# Shaping a nanobody against a Massilia monooxygenase

Let's begin with a tryptophan. It sits on a helix of our target, an antibiotic biosynthesis monooxygenase from Massilia, with an aspartate beside it and alanines and a proline-rich loop just beyond.

Here is the target: MTGTAFIITFTTRPEAASDFRAMLENLKRDLPAVAGCRGVSIFRAKDDPAVFTLVEQWDSEQAHKAHIDRLTGSGGWDAIAACLLEPPSGRYVSQL

And here is the starting nanobody: QVQLQESGGGLVQAGGSLRLSCAASGSISKLLFMDWDRQAPGKQRELVATILSSGSAIYADSVKGRFTISRDNAKNTVYLQMNSLKPEDTAVYYCNARVAAGPASFEQYWGQGTQVTVSS

Backbone model:
Amino acid sequence: MTGTAFIITFTTRPEAASDFRAMLENLKRDLPAVAGCRGVSIFRAKDDPAVFTLVEQWDSEQAHKAHIDRLTGSGGWDAIAACLLEPPSGRYVSQL
Amino acid sequence: QVQLQESGGGLVQAGGSLRLSCAASGSISKLLFMDWDRQAPGKQRELVATILSSGSAIYADSVKGRFTISRDNAKNTVYLQMNSLKPEDTAVYYCNARVAAGPASFEQYWGQGTQVTVSS
Repeated sequence: MTGTAFIITFTTRPEAASDFRAMLENLKRDLPAVAGCRGVSIFRAKDDPAVFTLVEQWDSEQAHKAHIDRLTGSGGWDAIAACLLEPPSGRYVSQL
Repeated sequence: QVQLQESGGGLVQAGGSLRLSCAASGSISKLLFMDWDRQAPGKQRELVATILSSGSAIYADSVKGRFTISRDNAKNTVYLQMNSLKPEDTAVYYCNARVAAGPASFEQYWGQGTQVTVSS
């Protein structure tokens, strides 16, 4: 079955960018082991050290939503959100 | 659908103290955390302090050791105790609440702001 991709862009507070990058390095190691995750690619904007984009590959939207529910229940999502200047921009996409 | 009610701002001499409070009400079942930001004349709005659901607090370097954020969960209220105030702390202080709004997203709600003025 064709999976789905989730693309999300985070804009951090300037003072949180270094801590956020460290969180993303841990995520890069840990996310592929999560049920239904096929992999992740993480990018930092070349012109802005506070902007990061993730391209996540999932078996389904349901697998991704289950992961987000677990992250929220563990307090992981609020730790991420506290680093951010503004709400992130994310969407499910298909590969052409 | 989230209302924020701020209080506690005012005029104070350098070295003095103020305590700000912000009460959240309305659709708060998915509230992630609340924080205090400030905006001084001619500067960008900046984080002052936040308190996470774990109880951990994050402070701007310029206020560490002088300001303390705390929370009363029963009242959905956060407080900012500001001690050893300096003229450079003069700003409009804003309460901010972040509420979960879907997969990997949130909505932000801001108070109207309260002026803190520290005279030398």

We number each chain sequentially, without an antibody numbering scheme. Every structure and every change in binding comes from a computational model, and nothing is measured.

At the outset, the binder's Leu32 and Phe33 in CDR1 rest on that helix, where Ser53 in CDR2 hydrogen-bonds to the target's Asp78. From CDR3, Ala104 meets the target's Trp77, while Arg98 and Phe106 reach the helix end and the loop. Each round swaps binder residues in the template, our best design so far, and is judged against it.

## 1. Ile58→Leu + Ser105→Val

This pair is expected to hurt badly, and the model cannot place the variant reliably. Ile58 in CDR2 has no lasting target contact, and Ser105 in CDR3 only grazes the target's Trp77, Pro87 and Pro88. Such light contacts don't explain the loss.

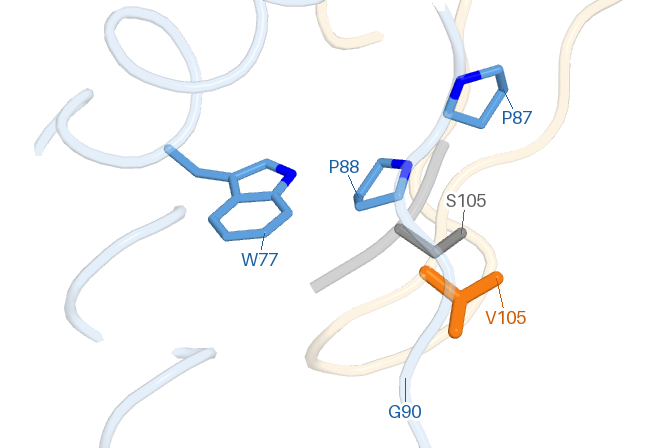
Ser105→Val near the target's Trp77, Pro87 and Pro88, with the old side chain gray, the new one orange and target residues blue. In every panel, a dashed line is a polar contact in that particular model; only those that persist from model to model count as bonds in the text.

## 2. Ser29→Gly

We expect this swap to hurt severely. Ser29 in CDR1 makes no persistent contact, yet the binding pose becomes uncertain. Glycine frees the backbone, so perhaps it loosens the loop carrying Leu32 and Phe33.

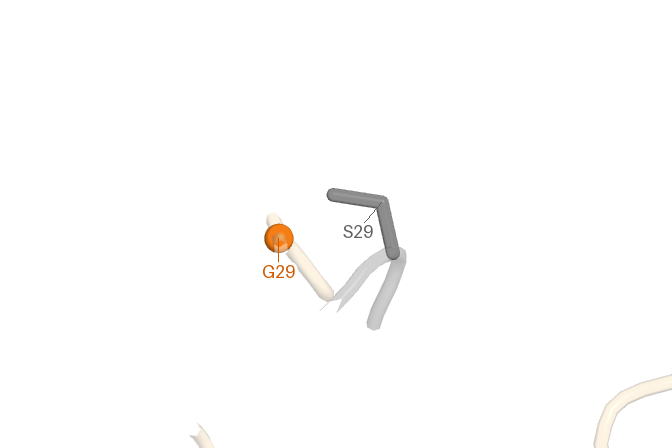
Ser29→Gly, with no target residue close enough to draw.

## 3. Leu32→Ile + Phe33→Leu

These swaps are expected to make little difference. Ile32 keeps the target's Asp78 but loses Trp77, while Leu33 keeps Ala81 and Ala82 but loses Asp78. Covering those alanines apparently needs no aromatic ring. We keep the starting template.

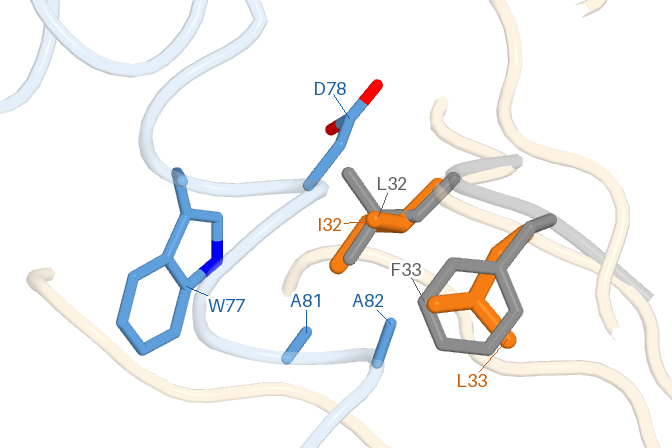
Leu32→Ile + Phe33→Leu beside the target's Trp77, Asp78, Ala81 and Ala82.

## 4. Ser53→Arg

Arginine here is expected to help. The serine's hydrogen bonds to the target's Asp78 give way to a salt bridge, and the longer side chain also hydrogen-bonds to the backbone of Thr72. Pairing opposite charges is the likely benefit. Arg53 enters the template.

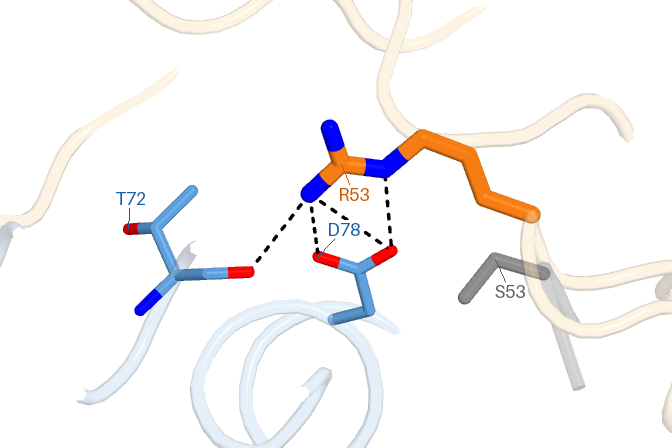
Ser53→Arg with the target's Thr72 and Asp78.

## 5. Phe33→Tyr + Ser105→Thr

Together, these are expected to hurt a great deal, and no dependable pose emerges. Phe33 lies against the target's Ala81 and Ala82, whose methyl groups offer a new hydroxyl no partner. But threonine also adds a branch near the target's prolines, so either swap could be responsible.

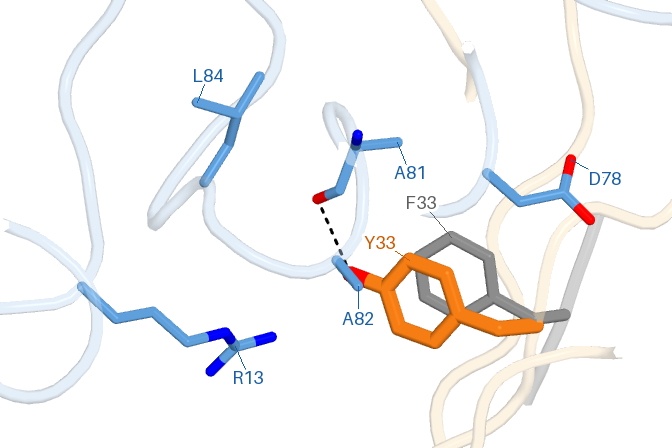
Phe33→Tyr among the target's Arg13, Asp78, Ala81, Ala82 and Leu84.

## 6. Phe106→Lys

Expect this one to hurt heavily. Phe106 in CDR3 nestles against the target's Ala81, Leu84, Glu86, Pro87 and Pro88; with lysine, the model finds no convincing fit. Despite the glutamate, this patch is largely nonpolar, and a flexible, charged chain probably replaces a flat ring poorly.

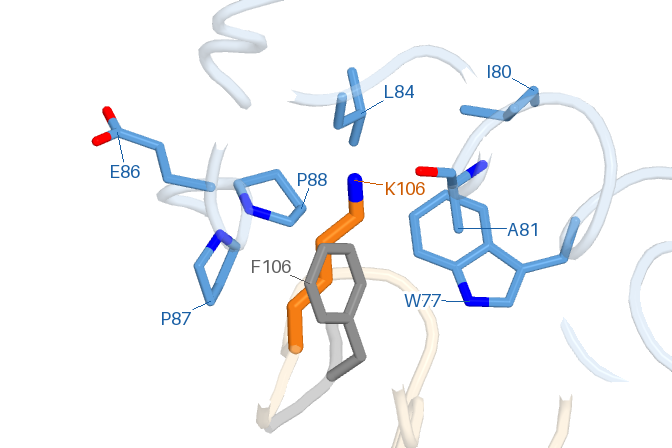
Phe106→Lys, laid onto the template's pose, near the target's Ala81, Leu84, Glu86 and Pro87.

## 7. Ser105→Tyr + Phe106→Val

The combination is expected to hurt sharply, leaving the pose unresolved. Valine is hydrophobic, but may be too short to span the patch under Phe106. Tyrosine, meanwhile, puts a large ring where serine just brushes the target. We can't separate the two effects.

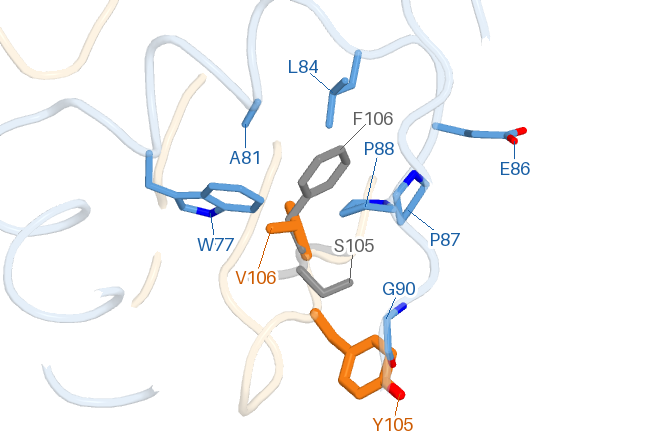
Ser105→Tyr + Phe106→Val, laid onto the template's pose, near the target's Trp77, Leu84, Pro87 and Pro88.

## 8. Arg53→Lys

This conservative swap is expected to hurt. Lysine still hydrogen-bonds to the target's Thr72 backbone and lies against Gly75 and Asp78, but a backbone hydrogen bond replaces the salt bridge to Asp78. Elsewhere, the binder's Asp37 gains a salt bridge to Arg13 and its Leu52 meets Ala79, without making up the difference. Arginine's broad guanidinium group seems to suit Asp78 better.

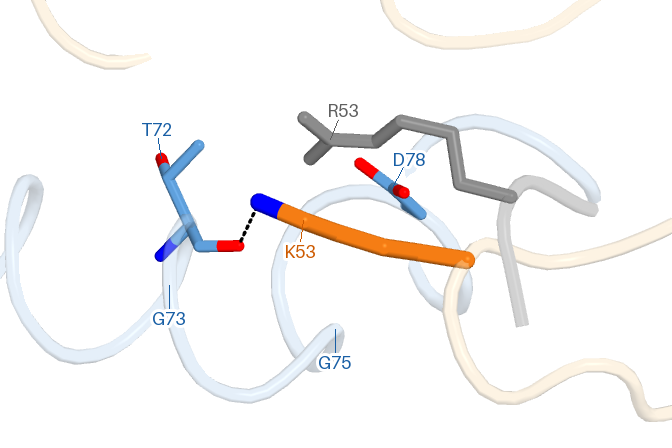
Arg53→Lys near the target's Thr72, Gly75 and Asp78.

## 9. Ser105→Lys + Phe106→Pro

Here the swaps are expected to hurt greatly, and the complex cannot be modelled with confidence. Proline removes the ring lying against the target's loop and constrains the CDR3 backbone, while lysine brings charge near Trp77. Either could disturb the fit.

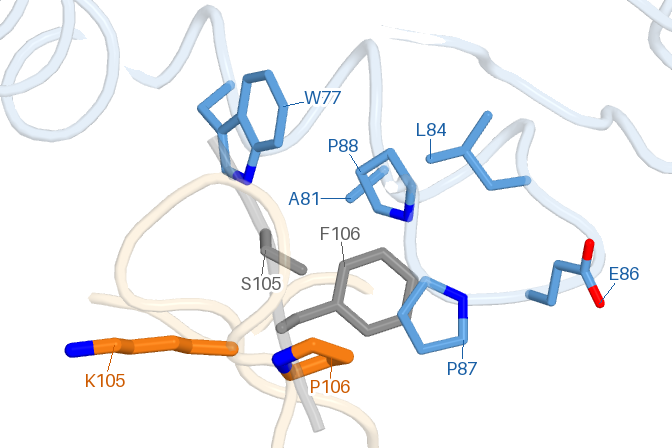
Ser105→Lys + Phe106→Pro beside the target's Trp77, Leu84, Pro87 and Pro88.

## 10. Arg53→Phe + Pro103→Gly

We expect these to hurt considerably, and the binder's placement is uncertain. Phenylalanine cannot form arginine's salt bridge to the target's Asp78. Pro103 only skims the target's Phe6, His64 and Tyr92, but it may stiffen CDR3 in a way glycine cannot.

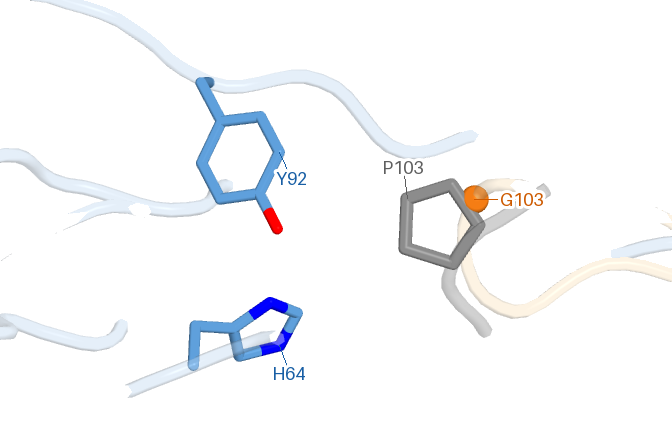
Pro103→Gly, laid onto the template's pose, near the target's His64 and Tyr92.

## 11. Arg53→Thr + Arg98→Lys

Replacing both arginines is expected to hurt badly. Thr53 keeps a hydrogen bond to the target's Asp78, but loses the salt bridge and the reach to Thr72. Arg98 hydrogen-bonds to the backbone of Ala81 and Leu84, whereas Lys98 holds no lasting contact. Backbone carbonyls at a helix end welcome hydrogen-bond donors, and arginine can probably bridge them better. Both losses may contribute.

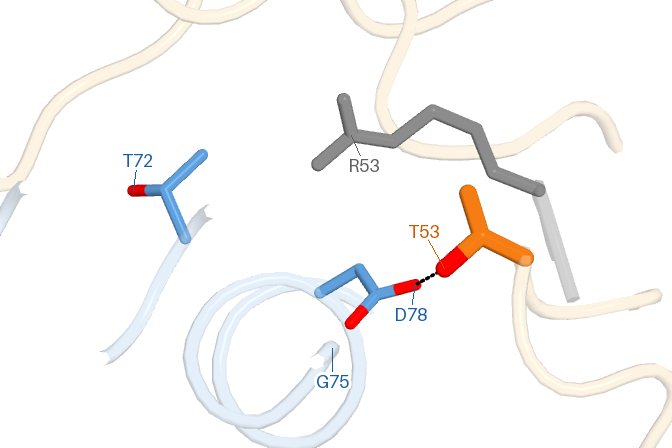
Arg53→Thr near the target's Thr72, Gly75 and Asp78.

## 12. Arg98→Gln + Pro103→His

This pairing is expected to hurt severely, with no trustworthy pose. Glutamine is shorter than arginine and uncharged, so it may miss the backbone of the target's Ala81 and Leu84. Losing the proline could also reshape CDR3.

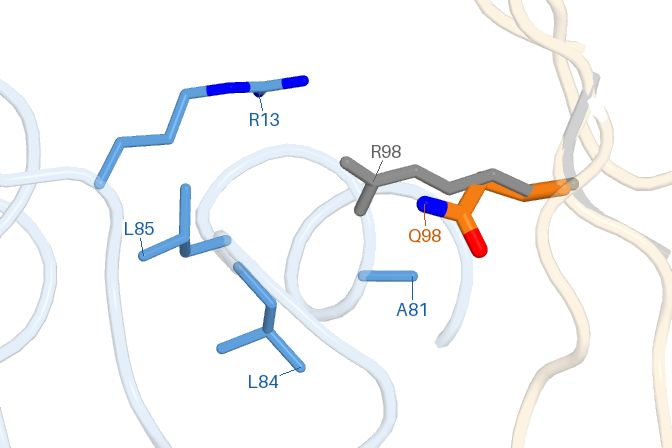
Arg98→Gln, laid onto the template's pose, near the target's Arg13, Ala81, Leu84 and Leu85.

## 13. Leu32→Asn + Arg53→Asn

The two asparagines are expected to hurt substantially, and the model settles on no clear arrangement. One puts a polar amide where leucine leans on the target's Trp77; the other removes the charge paired with Asp78. Each is a plausible cause.

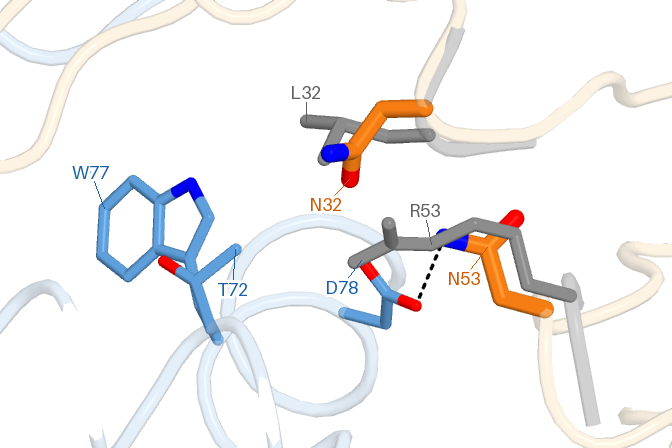
Leu32→Asn + Arg53→Asn by the target's Thr72, Trp77 and Asp78.

## 14. Leu52→Glu + Ser105→Trp

Expect these swaps to hurt a lot, with the pose again in doubt. Leu52 in CDR2 lightly touches the target's Asp78 and Ala82. Glutamate might be repelled there, or tryptophan might crowd Trp77 and the prolines, but the contacts cannot tell us which.

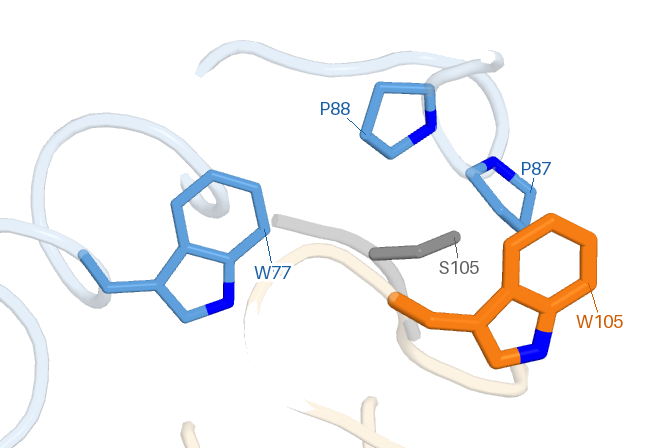
Ser105→Trp beside the target's Trp77, Pro87 and Pro88.

## 15. Arg53→Thr + Phe106→Ile

The variant is expected to hurt binding heavily, and it yields no reliable complex. Threonine gives up the salt bridge to the target's Asp78. Isoleucine keeps position 106 nonpolar, but its branched shape may fit the prolines less well than a ring.

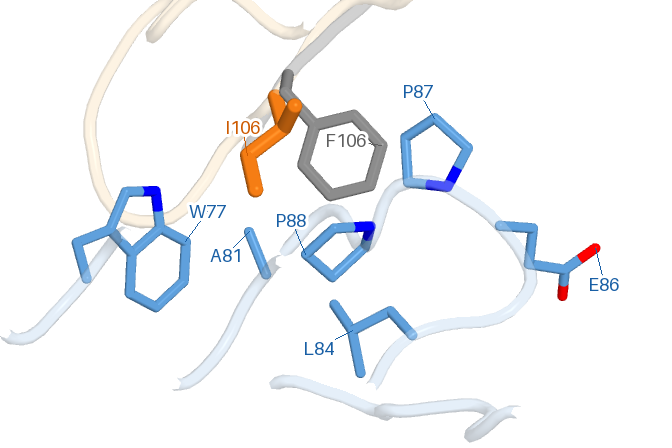
Phe106→Ile near the target's Ala81, Leu84, Pro87 and Pro88.

## 16. Leu32→Asn + Phe106→Tyr

These are expected to hurt sharply, leaving the binder without a credible position. Tyrosine keeps the ring but adds a hydroxyl at a largely nonpolar patch. Since asparagine also replaces the leucine against the target's Trp77, we don't learn whether tyrosine alone is tolerated.

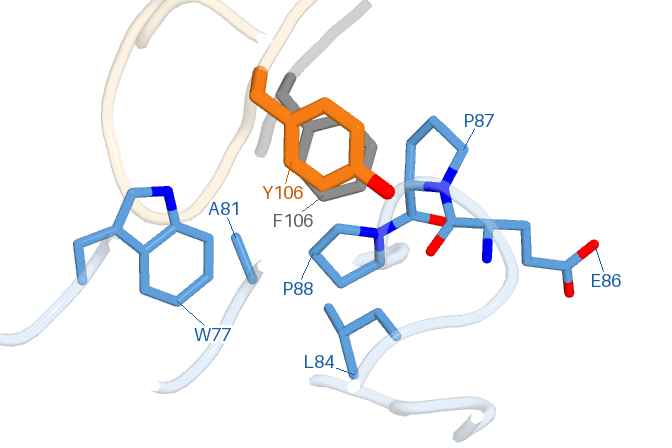
Phe106→Tyr near the target's Trp77, Leu84, Glu86 and Pro87.

## 17. Phe33→Leu + Ala104→Leu

This pair is expected to help. Leu33 still covers the target's Ala81 and Ala82. Leu104 keeps alanine's contacts with Phe6, Ile68 and Trp77 and extends to Ile8, plausibly filling a hydrophobic hollow, though neither swap is tested alone.

Around them, the binder's Phe106 trades Pro88 for Trp77, its Gln108 gains a hydrogen bond to the Leu85 backbone, and its Arg53 lets go of Thr72. Both leucines join the template.

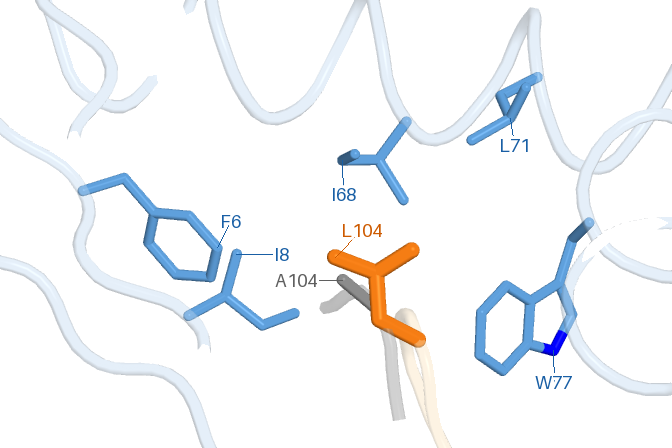
Ala104→Leu among the target's Phe6, Ile8, Ile68, Leu71 and Trp77.

## 18. Leu33→Val + Leu52→Asp

We expect these swaps to help. Val33 keeps the target's Ala81 and Ala82 and adds Asp78. Asp52 settles against Asp78, which leucine only grazed. The binder's Thr50 now meets Ala82 and its Leu47 meets Glu15, while Leu32 loses Trp77 and Leu104 loses Ile8.

Smaller side chains may let the binder sit closer. Still, Asp52 lies beside a like charge, as does the binder's Glu46 near Glu15, so the contacts explain the gain only in part. Both swaps are kept.

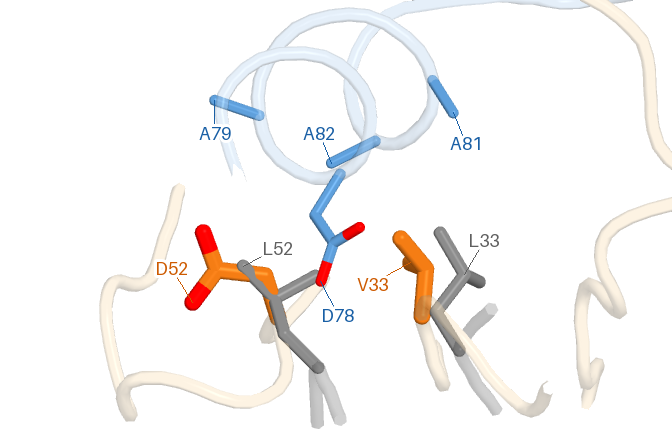
Leu33→Val + Leu52→Asp against the target's Asp78, Ala79, Ala81 and Ala82.

## What the target wants

Our best design carries Phe33→Val + Leu52→Asp + Ser53→Arg + Ala104→Leu. It is predicted to bind far better than the starting nanobody, with a confidently modelled interface.

Here is its sequence: QVQLQESGGGLVQAGGSLRLSCAASGSISKLLVMDWDRQAPGKQRELVATIDRSGSAIYADSVKGRFTISRDNAKNTVYLQMNSLKPEDTAVYYCNARVAAGPLSFEQYWGQGTQVTVSS

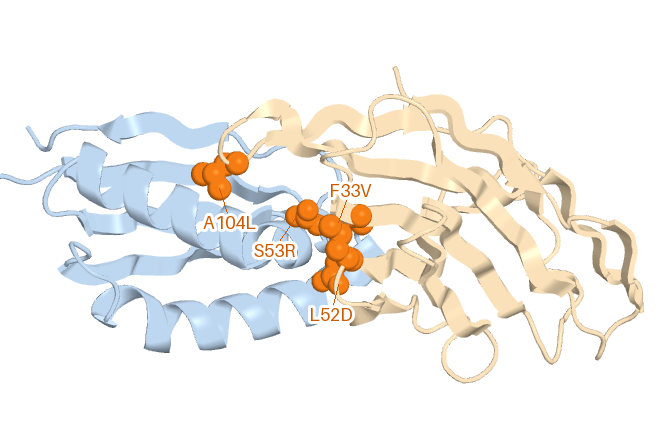
The final complex, with the target pale blue, the binder pale orange and side chains that differ from the start as orange spheres.

The predictions favor a hydrophobic center with polar anchors. On the binder, that means phenylalanine at 106 against the target's helix end and loop, leucine at 104 against Phe6, Ile68 and Trp77, and a compact nonpolar residue at 33 over Ala81 and Ala82. Position 32 seems best kept aliphatic, and aspartate at 52 is favored in combination with Val33.

For anchors, they favor arginine at 53, paired with the target's Asp78, and arginine at 98, bonded to the backbone of Ala81 and Leu84. The binder's Asp35 and Asp37 also form salt bridges with the target's Arg13, though neither is varied here.

They argue against lysine at 53 or 106 and glycine at 29. Every variant that alters Arg98, Pro103 or Ser105 also fares far worse, but always alongside another swap, so treat those positions with caution.